# Nanobody side chains against Candida albicans eL22

The target was large ribosomal subunit protein eL22 from Candida albicans.

Target sequence: MAPVTSKKSKSVKKFVVDVAAPVENDVFDQESYVKYLVEHVKVDGIVGNLGNDISITAESDNKVVVVVSGNGSFSGKYLKYLTKKYLKKNQIRDWIRFVSVKQNQYKLQFYAVAEDDEEEEDEE

Starting nanobody: EVQLVESGGGLVQPGRSLTLSCAASGFTSSFMLLGWYRQAPGKQRELVAAILKKGRGYADSVKGRFTISRDNAKNSIYLQMNSLRPEDTALYYCAAHESQRHPMYWGQGTQVTVSS

This is the structural model for those sequences.
């Protein structure tokens, strides 16, 4: 008897959140965001314990990656919900939006901001 | 303790200009996410203009008429409002975020009223 009924790997989902914009503007801590997600994702009604089905990591290219394996119940809508709560907790929700780039790929983008004037105002 | 103090509001005729100022004190960092918001009676607060580390942004309703700027030496930001319209009437708030872990700070607001 096979321990898996031939549905292996079809349940693997990968969600990516590009957090480069707020990180580059020094208003977002990628590791703090990952810690928040780990502590707030519910698995079997319990927060703070992801088990073996969900992995959340901070990648070096300013991306936060969520990998869901097995029959884990995790959606892009749920990720958006948790992300918006994180932004509100850190009082930057009014400045940053969570937008879909394509299926399971998202980015954090500043609200109502266009880079029309790129004058160099850097001071060190 | 962070403090933001707005000034420059008043009553003006349509087509005229005003400059709003926001003086900031108590910050421990040279970098800030800075913006101006407004709230008209019976409406939700809206972001009007923002300065980021590498760029500036404006709401569509004010683009081309309003200019946000800052003077890091004085820890101040400004909103130059040209060609004012009655629909620009609102309480204007300065807002700042010093770092990713600090709360967002708000001023008390300065009233701008545009009417003939």
């Amino acid at each position: 008897m096979a321990p898996v009924t031939s549905k292996k790997s079809k349940s693997v989902k990968k969600f990516v959140v590009d957090v480069a914009a707020p990180v580059e503007n020094d208003v977002f801590d990628q590791e703090s965001y990952v810690k928040y997600l780990v502590e707030h994702v519910k698995v079997d009604g319990i927060v703070g314990n992801l088990g073996n089905d969900i992995s959340i990591t901070a990648e070096s290219d300013n991306k936060v990656v969520v990998v869901v394996s097995g029959n884990g119940s995790f959606s892009g809508k749920y990720l958006k919900y948790l992300t918006k709560k994180y932004l509100k907790k850190n009082q930057i929700r009014d400045w940053i939006r969570f937008v879909s780039v394509k299926q399971n790929q998202y980015k954090l983008q500043f609200y109502a901001v266009a880079e029309d004037d790129e004058e160099e105002e850097d001071e060190e | 303790e962070v403090q933001l103090v707005e000034s420059g509001g008043g009553l003006v005729q349509p087509g005229r200009s005003l400059t709003l100022s926001c003086a900031a004190s108590g910050f421990t960092s040279s970098f800030m996410l800075l913006g101006w918001y407004r709230q008209a009676p019976g409406k939700q607060r809206e972001l009007v203009a923002a300065i980021l580390k590498k760029g500036r942004g404006y709401a569509d309703s004010v683009k081309g008429r309003f200019t946000i700027s800052r003077d890091n030496a004085k820890n101040s930001i400004y909103l130059q409002m040209n060609s004012l319209r009655p629909e620009d009437t609102a309480l204007y708030y300065c807002a700042a975020h010093e770092s990713q872990r600090h709360p967002m700070y708000w001023g008390q607001g300065t009233q701008v009223t545009v009417s003939s």

Every structure here was modeled, and every verdict on binding is a prediction from those models, not a measurement.

## The binding loops and the surface around target Trp95

The first round put asparagine in place of Phe31 in the nanobody's CDR1 loop and valine in place of Tyr58 in CDR2 (numbered sequentially along the chain). The pair was predicted to be neutral, leaving the design as poor as before. Neither version could be placed reliably on the target, so there were no contacts to compare, and the start remained the parent sequence.

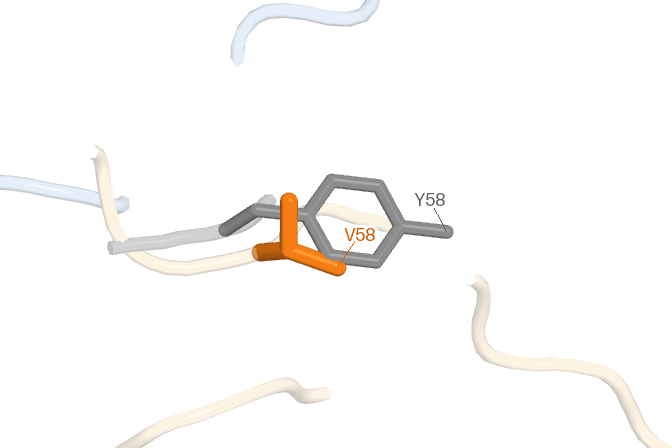
Valine in place of Tyr58, with the old binder overlaid on the new pose and no target residue near enough to draw; close-ups show old side chains gray, new ones orange and target residues blue. Dashes in these pictures mark polar contacts in a single prediction; the text follows the consensus of the predictions, so the two can differ.

In CDR3, arginine in place of Pro103 and asparagine in place of Met104 gave a far better predicted binder, which became the parent sequence. The model now settled on a pose in which Asn104 lay against target Gln91 and hydrogen-bonded to its backbone and to target Trp95. Arg103 found no consistent partner. The asparagine amide offers hydrogen bonds that methionine cannot, but removing proline may also have freed the loop, so the credit could not be divided.

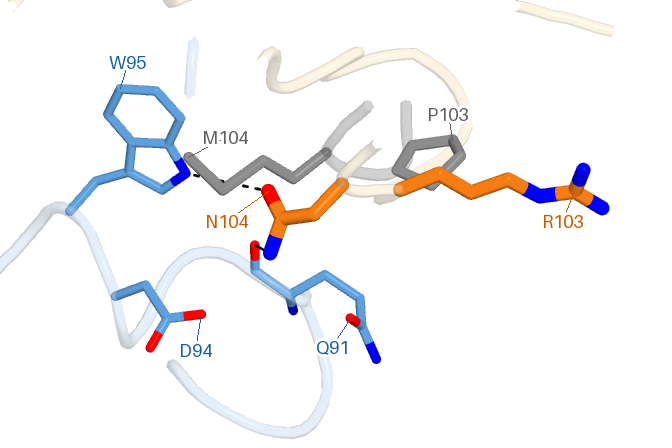
Arginine in place of Pro103 and asparagine in place of Met104, with target Gln91, Asp94 and Trp95.

Methionine in place of His97, together with threonine in place of His102, was computed to be highly unfavorable. His97 had rested on target Val27, Ile92 and Trp95 and hydrogen-bonded to the Gln91 backbone, while His102 had bonded to target Asn90. Without these two CDR3 rings no reliable pose remained, suggesting that at least one helped anchor the loop.

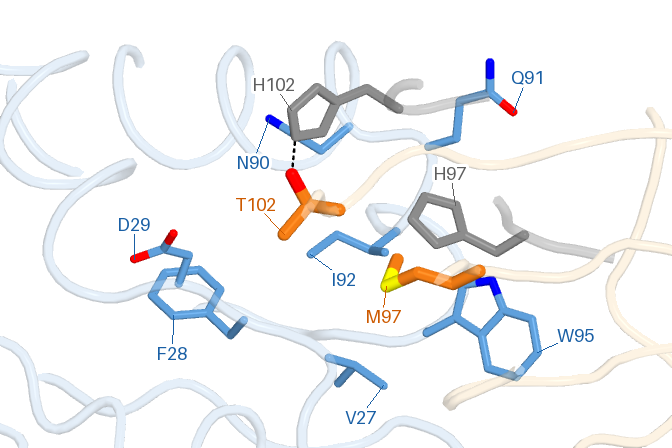
Methionine in place of His97 and threonine in place of His102, with target residues including Val27, Asn90, Ile92 and Trp95.

Arginine in place of Lys54 in CDR2 and tyrosine in place of His102 made what was probably a poorer predicted binder. Position 54 kept its backbone hydrogen bond to target Asn25 and added contact with Glu24. Tyr102 still touched target Asn90 but no longer hydrogen-bonded to it. That loss may have outweighed the gains, which included a salt bridge from framework Arg45 to target Asp94.

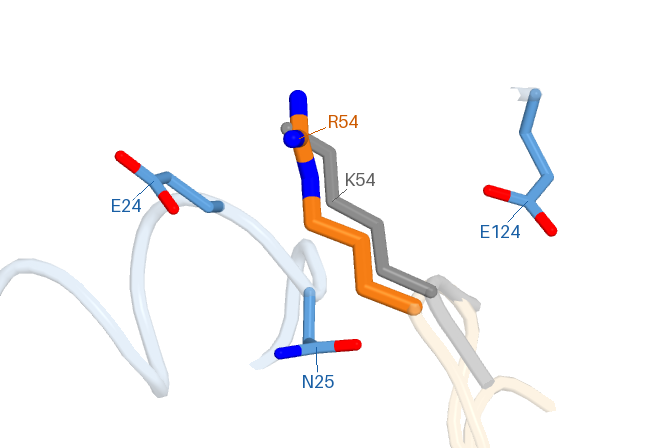
Arginine in place of Lys54, with target Glu24, Asn25 and Glu124.

With tyrosine in place of His97, the design outperformed the parent sequence in silico by a wide margin and replaced it. Tyr97 kept the contacts with target Val27, Ile92 and Trp95, added packing against Gln91, and hydrogen-bonded to the backbone of Asn90 instead of Gln91. The larger ring plausibly filled this mostly hydrophobic patch better while still offering a polar group to the target's main chain.

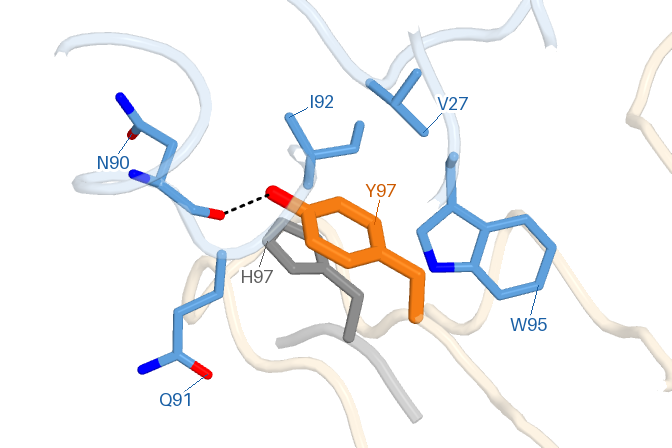
Tyrosine in place of His97, with target Val27, Asn90, Gln91, Ile92 and Trp95.

The next round tried tyrosine in place of Gly55 and valine in place of Ala59, a CDR2 pair predicted to be strongly deleterious. The small originals had only grazed target Asp117 and Ala112, respectively. Tyr55 gained a hydrogen bond to the target's Ala112 backbone, and Val59 made no lasting contact. Meanwhile, binder Met32 came away from target Asp26 and Val27, and binder Leu33 from target Ile92, as though the added bulk had shifted CDR1.

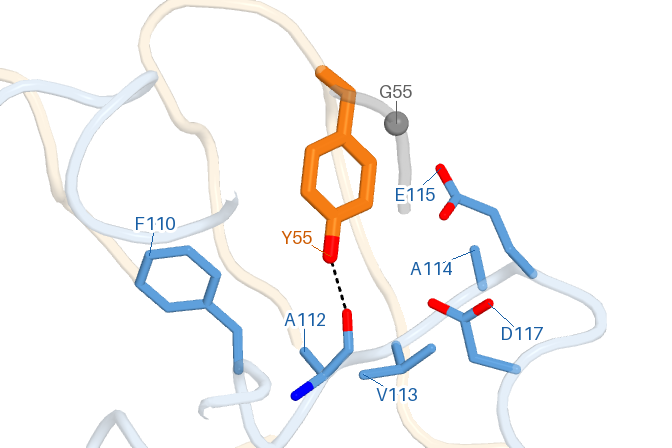
Tyrosine in place of Gly55, with target Phe110, Ala112 through Glu115, and Asp117.

Tryptophan in place of Leu34 in CDR1 and phenylalanine in place of Ala95 in CDR3 produced a far poorer predicted binder. The nanobody's Ala95 had sat against the target's Trp95, which binder Leu34 just brushed. The variant had no dependable pose, perhaps because one or both rings crowded that tryptophan or disturbed the nanobody's own core.

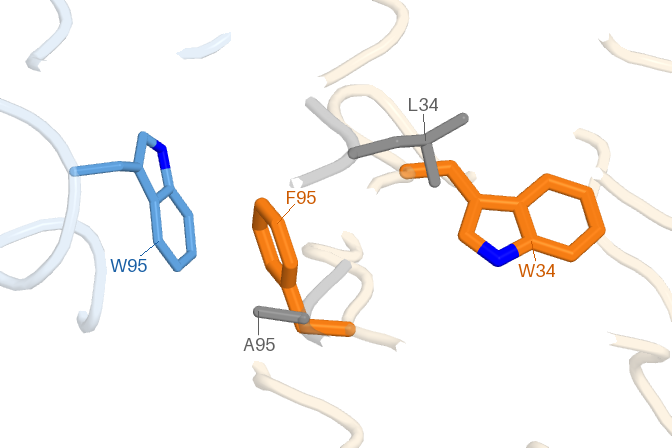
Tryptophan in place of Leu34 and phenylalanine in place of Ala95, with target Trp95.

Valine in place of Leu34, on its own, was predicted to be neutral and was not kept. Like leucine, it only skimmed target Trp95, so shortening the side chain apparently cost little. New salt bridges from binder Lys54 and Lys63 to Glu123 and Asp116 in the target's acidic tail brought no net benefit.

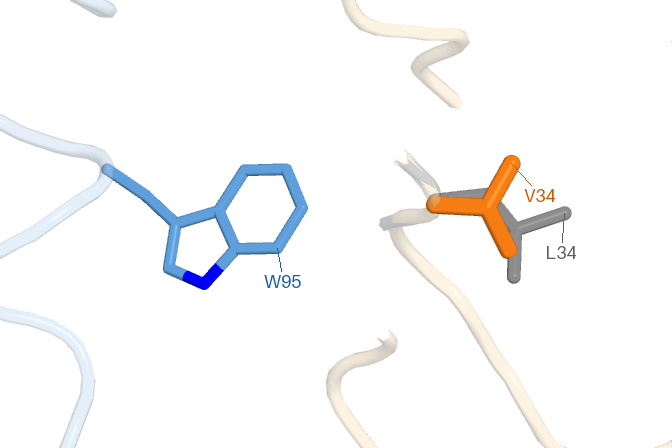
Valine in place of Leu34 near target Trp95, with the old binder overlaid on the new pose.

## Around target Asn25, Asp26 and Val27

A variant with glycine in place of Ser99 underperformed in silico. This CDR3 serine had leaned on target Val27, whereas glycine hardly reached Val27 or Asp26. Binder Met32 also lost both of those residues, and binder Leu33 lost target Ile92. Although other contacts formed, a more flexible loop with no side chain here may have loosened the neighboring packing.

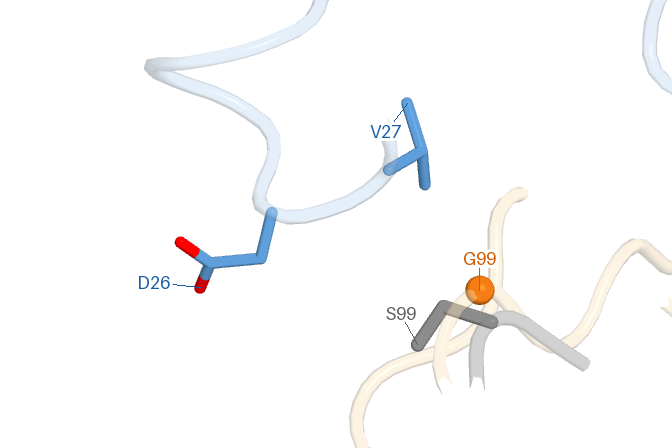
Glycine in place of Ser99, with target Asp26 and Val27.

Histidine in place of Lys53 in CDR2 was computed to be unfavorable. The backbone hydrogen bond to target Asn25 survived, but the salt bridge with target Asp26 became an ordinary hydrogen bond. Histidine is shorter than lysine and mostly uncharged at neutral pH, so the result suggested that this aspartate preferred a positive partner.

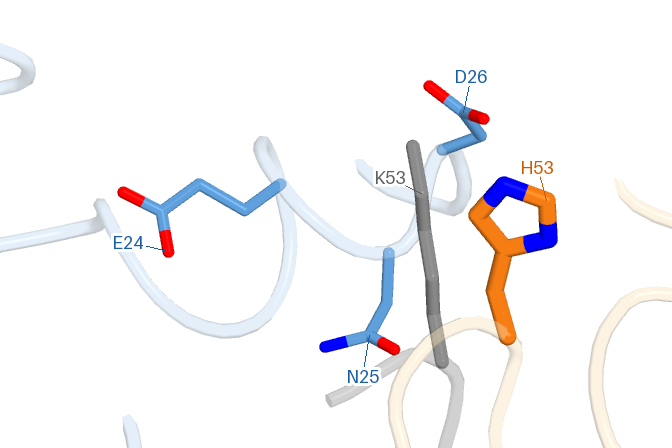
Histidine in place of Lys53, with target Glu24, Asn25 and Asp26.

Next came glutamate in place of Tyr97, predicted to be severely deleterious. Tyrosine had covered target Val27, Gln91, Ile92 and Trp95; with glutamate, the model could no longer position the nanobody with confidence. The likely reasons were the missing ring and the cost of burying a negative charge among largely nonpolar neighbors.

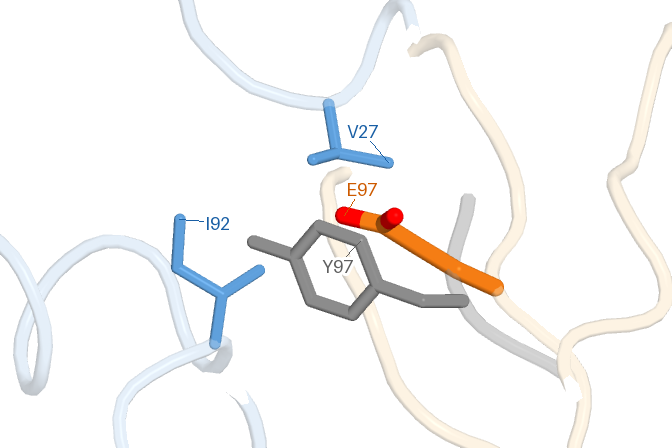
Glutamate in place of Tyr97 near target Val27 and Ile92, with the old binder overlaid on the new pose.

## The loops between target Asn25, Phe110 and the acidic tail

Threonine in place of Leu52 and tyrosine in place of Gly57, both in CDR2, yielded a poorer predicted binder. Thr52 retained leucine's contact with target Phe110 and hydrogen-bonded to Asn25. Tyr57 spread over target Phe110 and Ala112 through Ala114, where glycine had made only glancing contact. However, binder Leu47 lost target Ala112, and Tyr97 and Asn104 in CDR3 each lost an interaction with target Gln91. The local gains may have come at the expense of the wider fit.

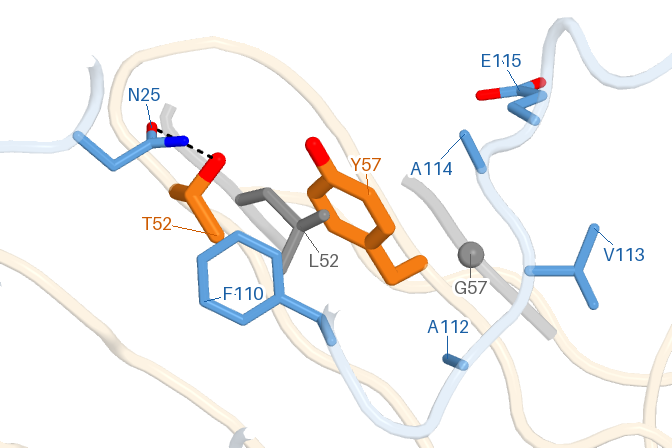
Threonine in place of Leu52 and tyrosine in place of Gly57, with target Asn25, Phe110 and Ala112 through Glu115.

Asparagine in place of Arg56 made essentially no difference in silico, and the parent sequence stayed. The CDR2 arginine had only brushed target Val113, Glu115 and Asp117, and asparagine had no regular partner. A positive charge merely close to the acidic tail seemed to be worth little.

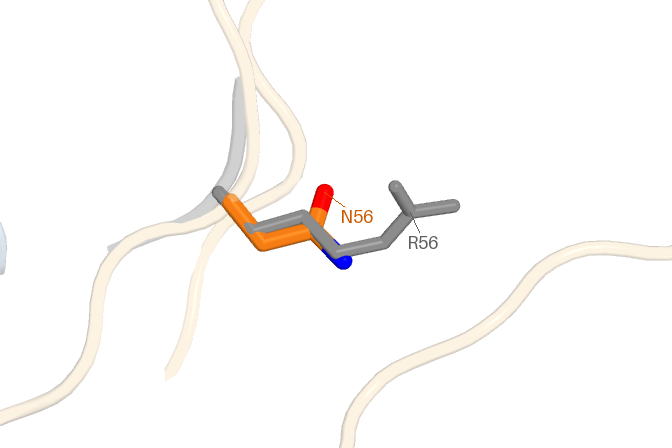
Asparagine in place of Arg56, with the old binder overlaid on the new pose and no target residue near enough to draw.

Lysine in place of Met32 and arginine in place of Leu52 were together computed to be slightly favorable, and both were carried forward. In CDR1, Lys32 lay against target Asp26 and Val27 as methionine had. Arg52 kept target Phe110, reached Asn25 and hydrogen-bonded to the Ala112 backbone. Both side chains combine a hydrocarbon stem for packing with a positive tip, which may suit this acidic neighborhood, though neither was tested alone.

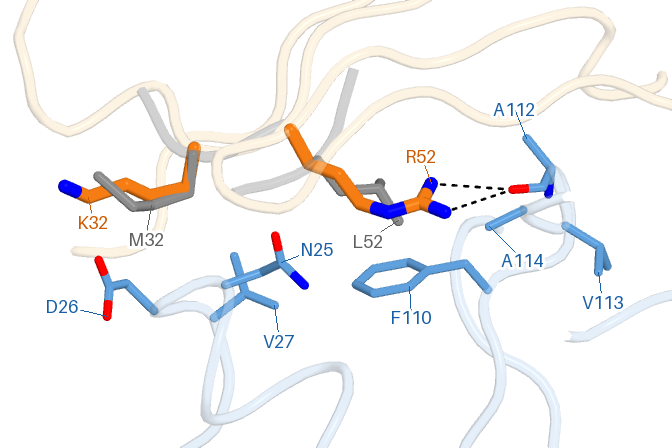
Lysine in place of Met32 and arginine in place of Leu52 near target residues including Asn25, Asp26, Val27, Phe110 and Ala112, with the old binder overlaid on the new pose.

The following round combined tyrosine in place of Lys32 with histidine in place of Lys53, and it underperformed in silico. Tyr32 preserved the packing against target Asp26 and Val27, but His53 again traded the salt bridge to target Asp26 for a hydrogen bond. Binder Arg52 and Lys54 also stopped packing against target Asn25. Since the histidine had been unfavorable alone, it could account for the decline without any harm from the tyrosine.

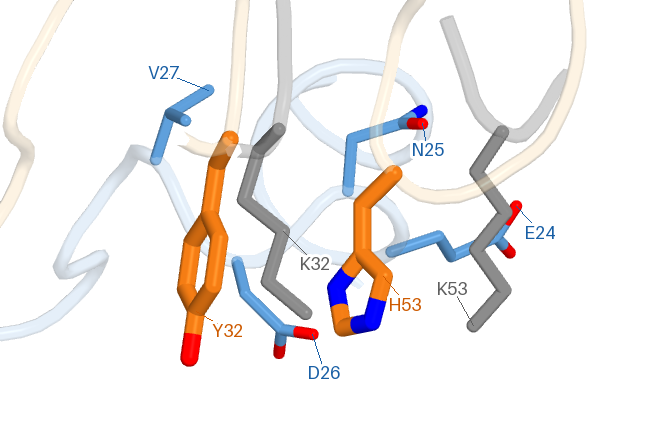
Tyrosine in place of Lys32 and histidine in place of Lys53, with target Glu24 through Val27.

Arginine in place of Lys53 was predicted to be neutral, so lysine stayed. Arginine maintained both the backbone hydrogen bond to target Asn25 and the salt bridge with Asp26, supporting the idea that charge mattered here. Extra CDR2 contacts with target Glu24 and with Glu120 through Asp122 in the tail gave no overall advantage, perhaps because such a tail is mobile.

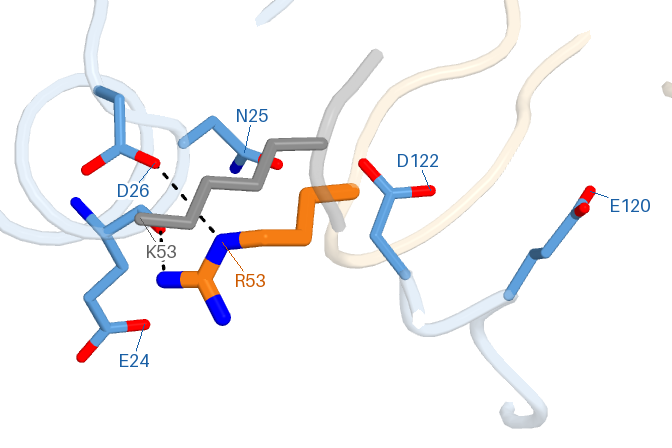
Arginine in place of Lys53, with target Glu24, Asn25, Asp26, Glu120 and Asp122.

## The surfaces at target Asn90, Phe110 and Val27

Back in CDR3, tryptophan in place of Tyr97 and serine in place of His102 gave a comparable predicted binder, which was not adopted. Trp97 covered target Val27, Ile92 and Trp95 as tyrosine had, and bonded to the backbone of Gln91 as well as Asn90. Ser102 kept histidine's contact with target Asn90 and formed a hydrogen bond there that the current parent sequence lacked. Position 97 thus appeared to accept another large aromatic hydrogen-bond donor, although the two substitutions could have offset each other.

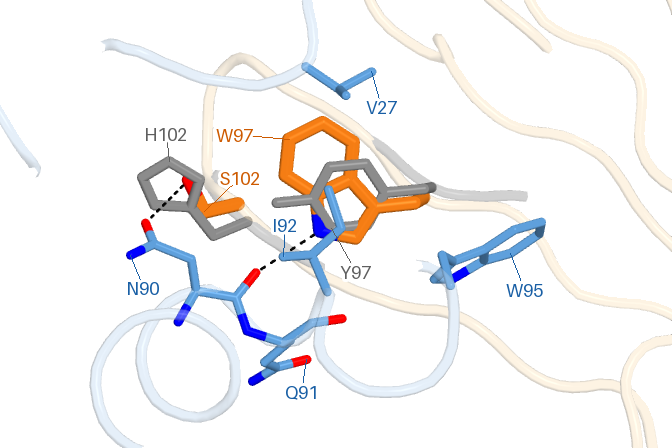
Tryptophan in place of Tyr97 and serine in place of His102, with target Val27, Asn90, Gln91, Ile92 and Trp95.

Isoleucine in place of Gly57 was predicted to be beneficial and entered the parent sequence. Glycine had hovered at the edge of target Ala112 through Ala114, whereas isoleucine settled against Phe110, a natural partner for a branched hydrocarbon. Binder His102 also regained its hydrogen bond to target Asn90, and framework Trp106 met target Asp94. Tyrosine at position 57 had also reached target Phe110, so its poorer result may have reflected its bulk or the accompanying Thr52.

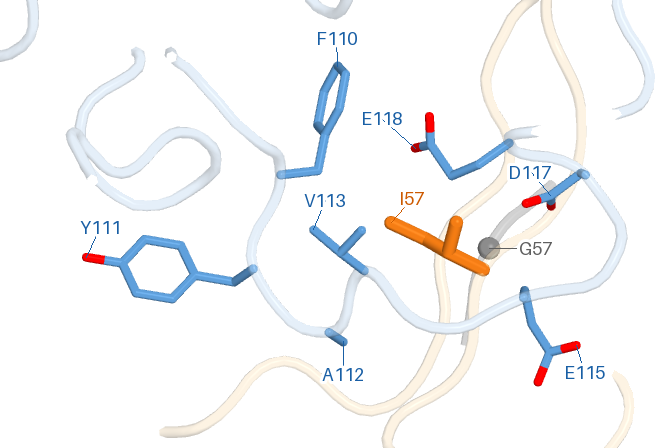
Isoleucine in place of Gly57, with target residues including Phe110, Tyr111, Ala112 and Val113.

Glutamate in place of Ser99 was computed to be about neutral and was left out. It rested on target Val27 just as serine had. Taken with the glycine result, this suggested that having a side chain there mattered more than which of the two it was. New CDR2 bonds to the target's tail again brought no clear gain.

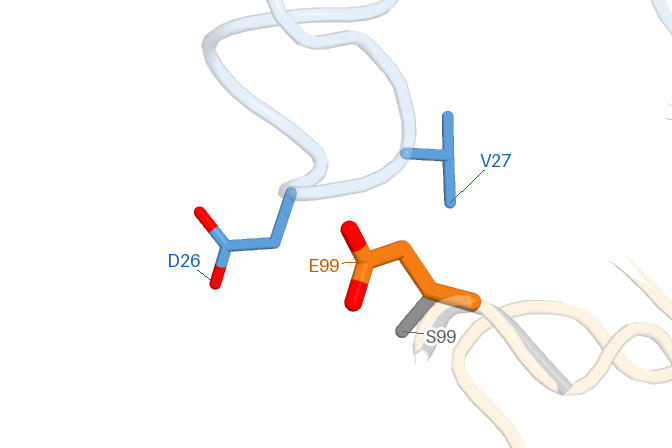
Glutamate in place of Ser99, with target Asp26 and Val27.

## The interface as a whole

The best design carried Lys32, Arg52, Ile57, Tyr97, Arg103 and Asn104. It was a far better predicted binder than the start, with a confidently modeled interface.

Its sequence: EVQLVESGGGLVQPGRSLTLSCAASGFTSSFKLLGWYRQAPGKQRELVAAIRKKGRIYADSVKGRFTISRDNAKNSIYLQMNSLRPEDTALYYCAAYESQRHRNYWGQGTQVTVSS

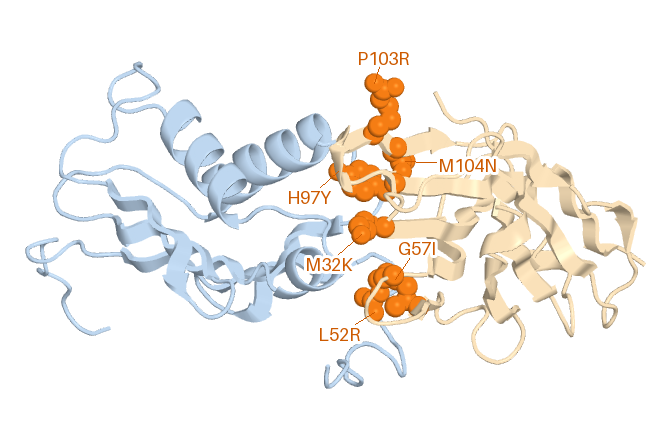
The whole final complex, with the target pale blue, the binder pale orange and side chains that differ from the start as orange spheres.

The predictions favored a large aromatic residue able to donate a hydrogen bond at binder position 97, over target Val27, Ile92 and Trp95. Nearby, they favored Asn104, introduced with Arg103, bonding to target Gln91 and Trp95. In CDR2, they preferred lysine or arginine at 53 for target Asp26 and a medium-sized hydrophobic side chain at 57 for target Phe110. Long, positive side chains at 32 and 52 added a little as a pair. Binder Leu33 extended the hydrophobic contact, while framework Tyr37, Arg45 and Trp106 gathered around target Asp94.

The models argued against a negative charge at binder position 97, histidine at 53 and glycine at 99, and against enlarging the pairs at 34 and 95 or at 55 and 59. Extra contacts with the acidic tail offered little predicted return. The favored designs kept the hydrophobic patch around target Trp95 covered and the salt bridge to target Asp26 intact.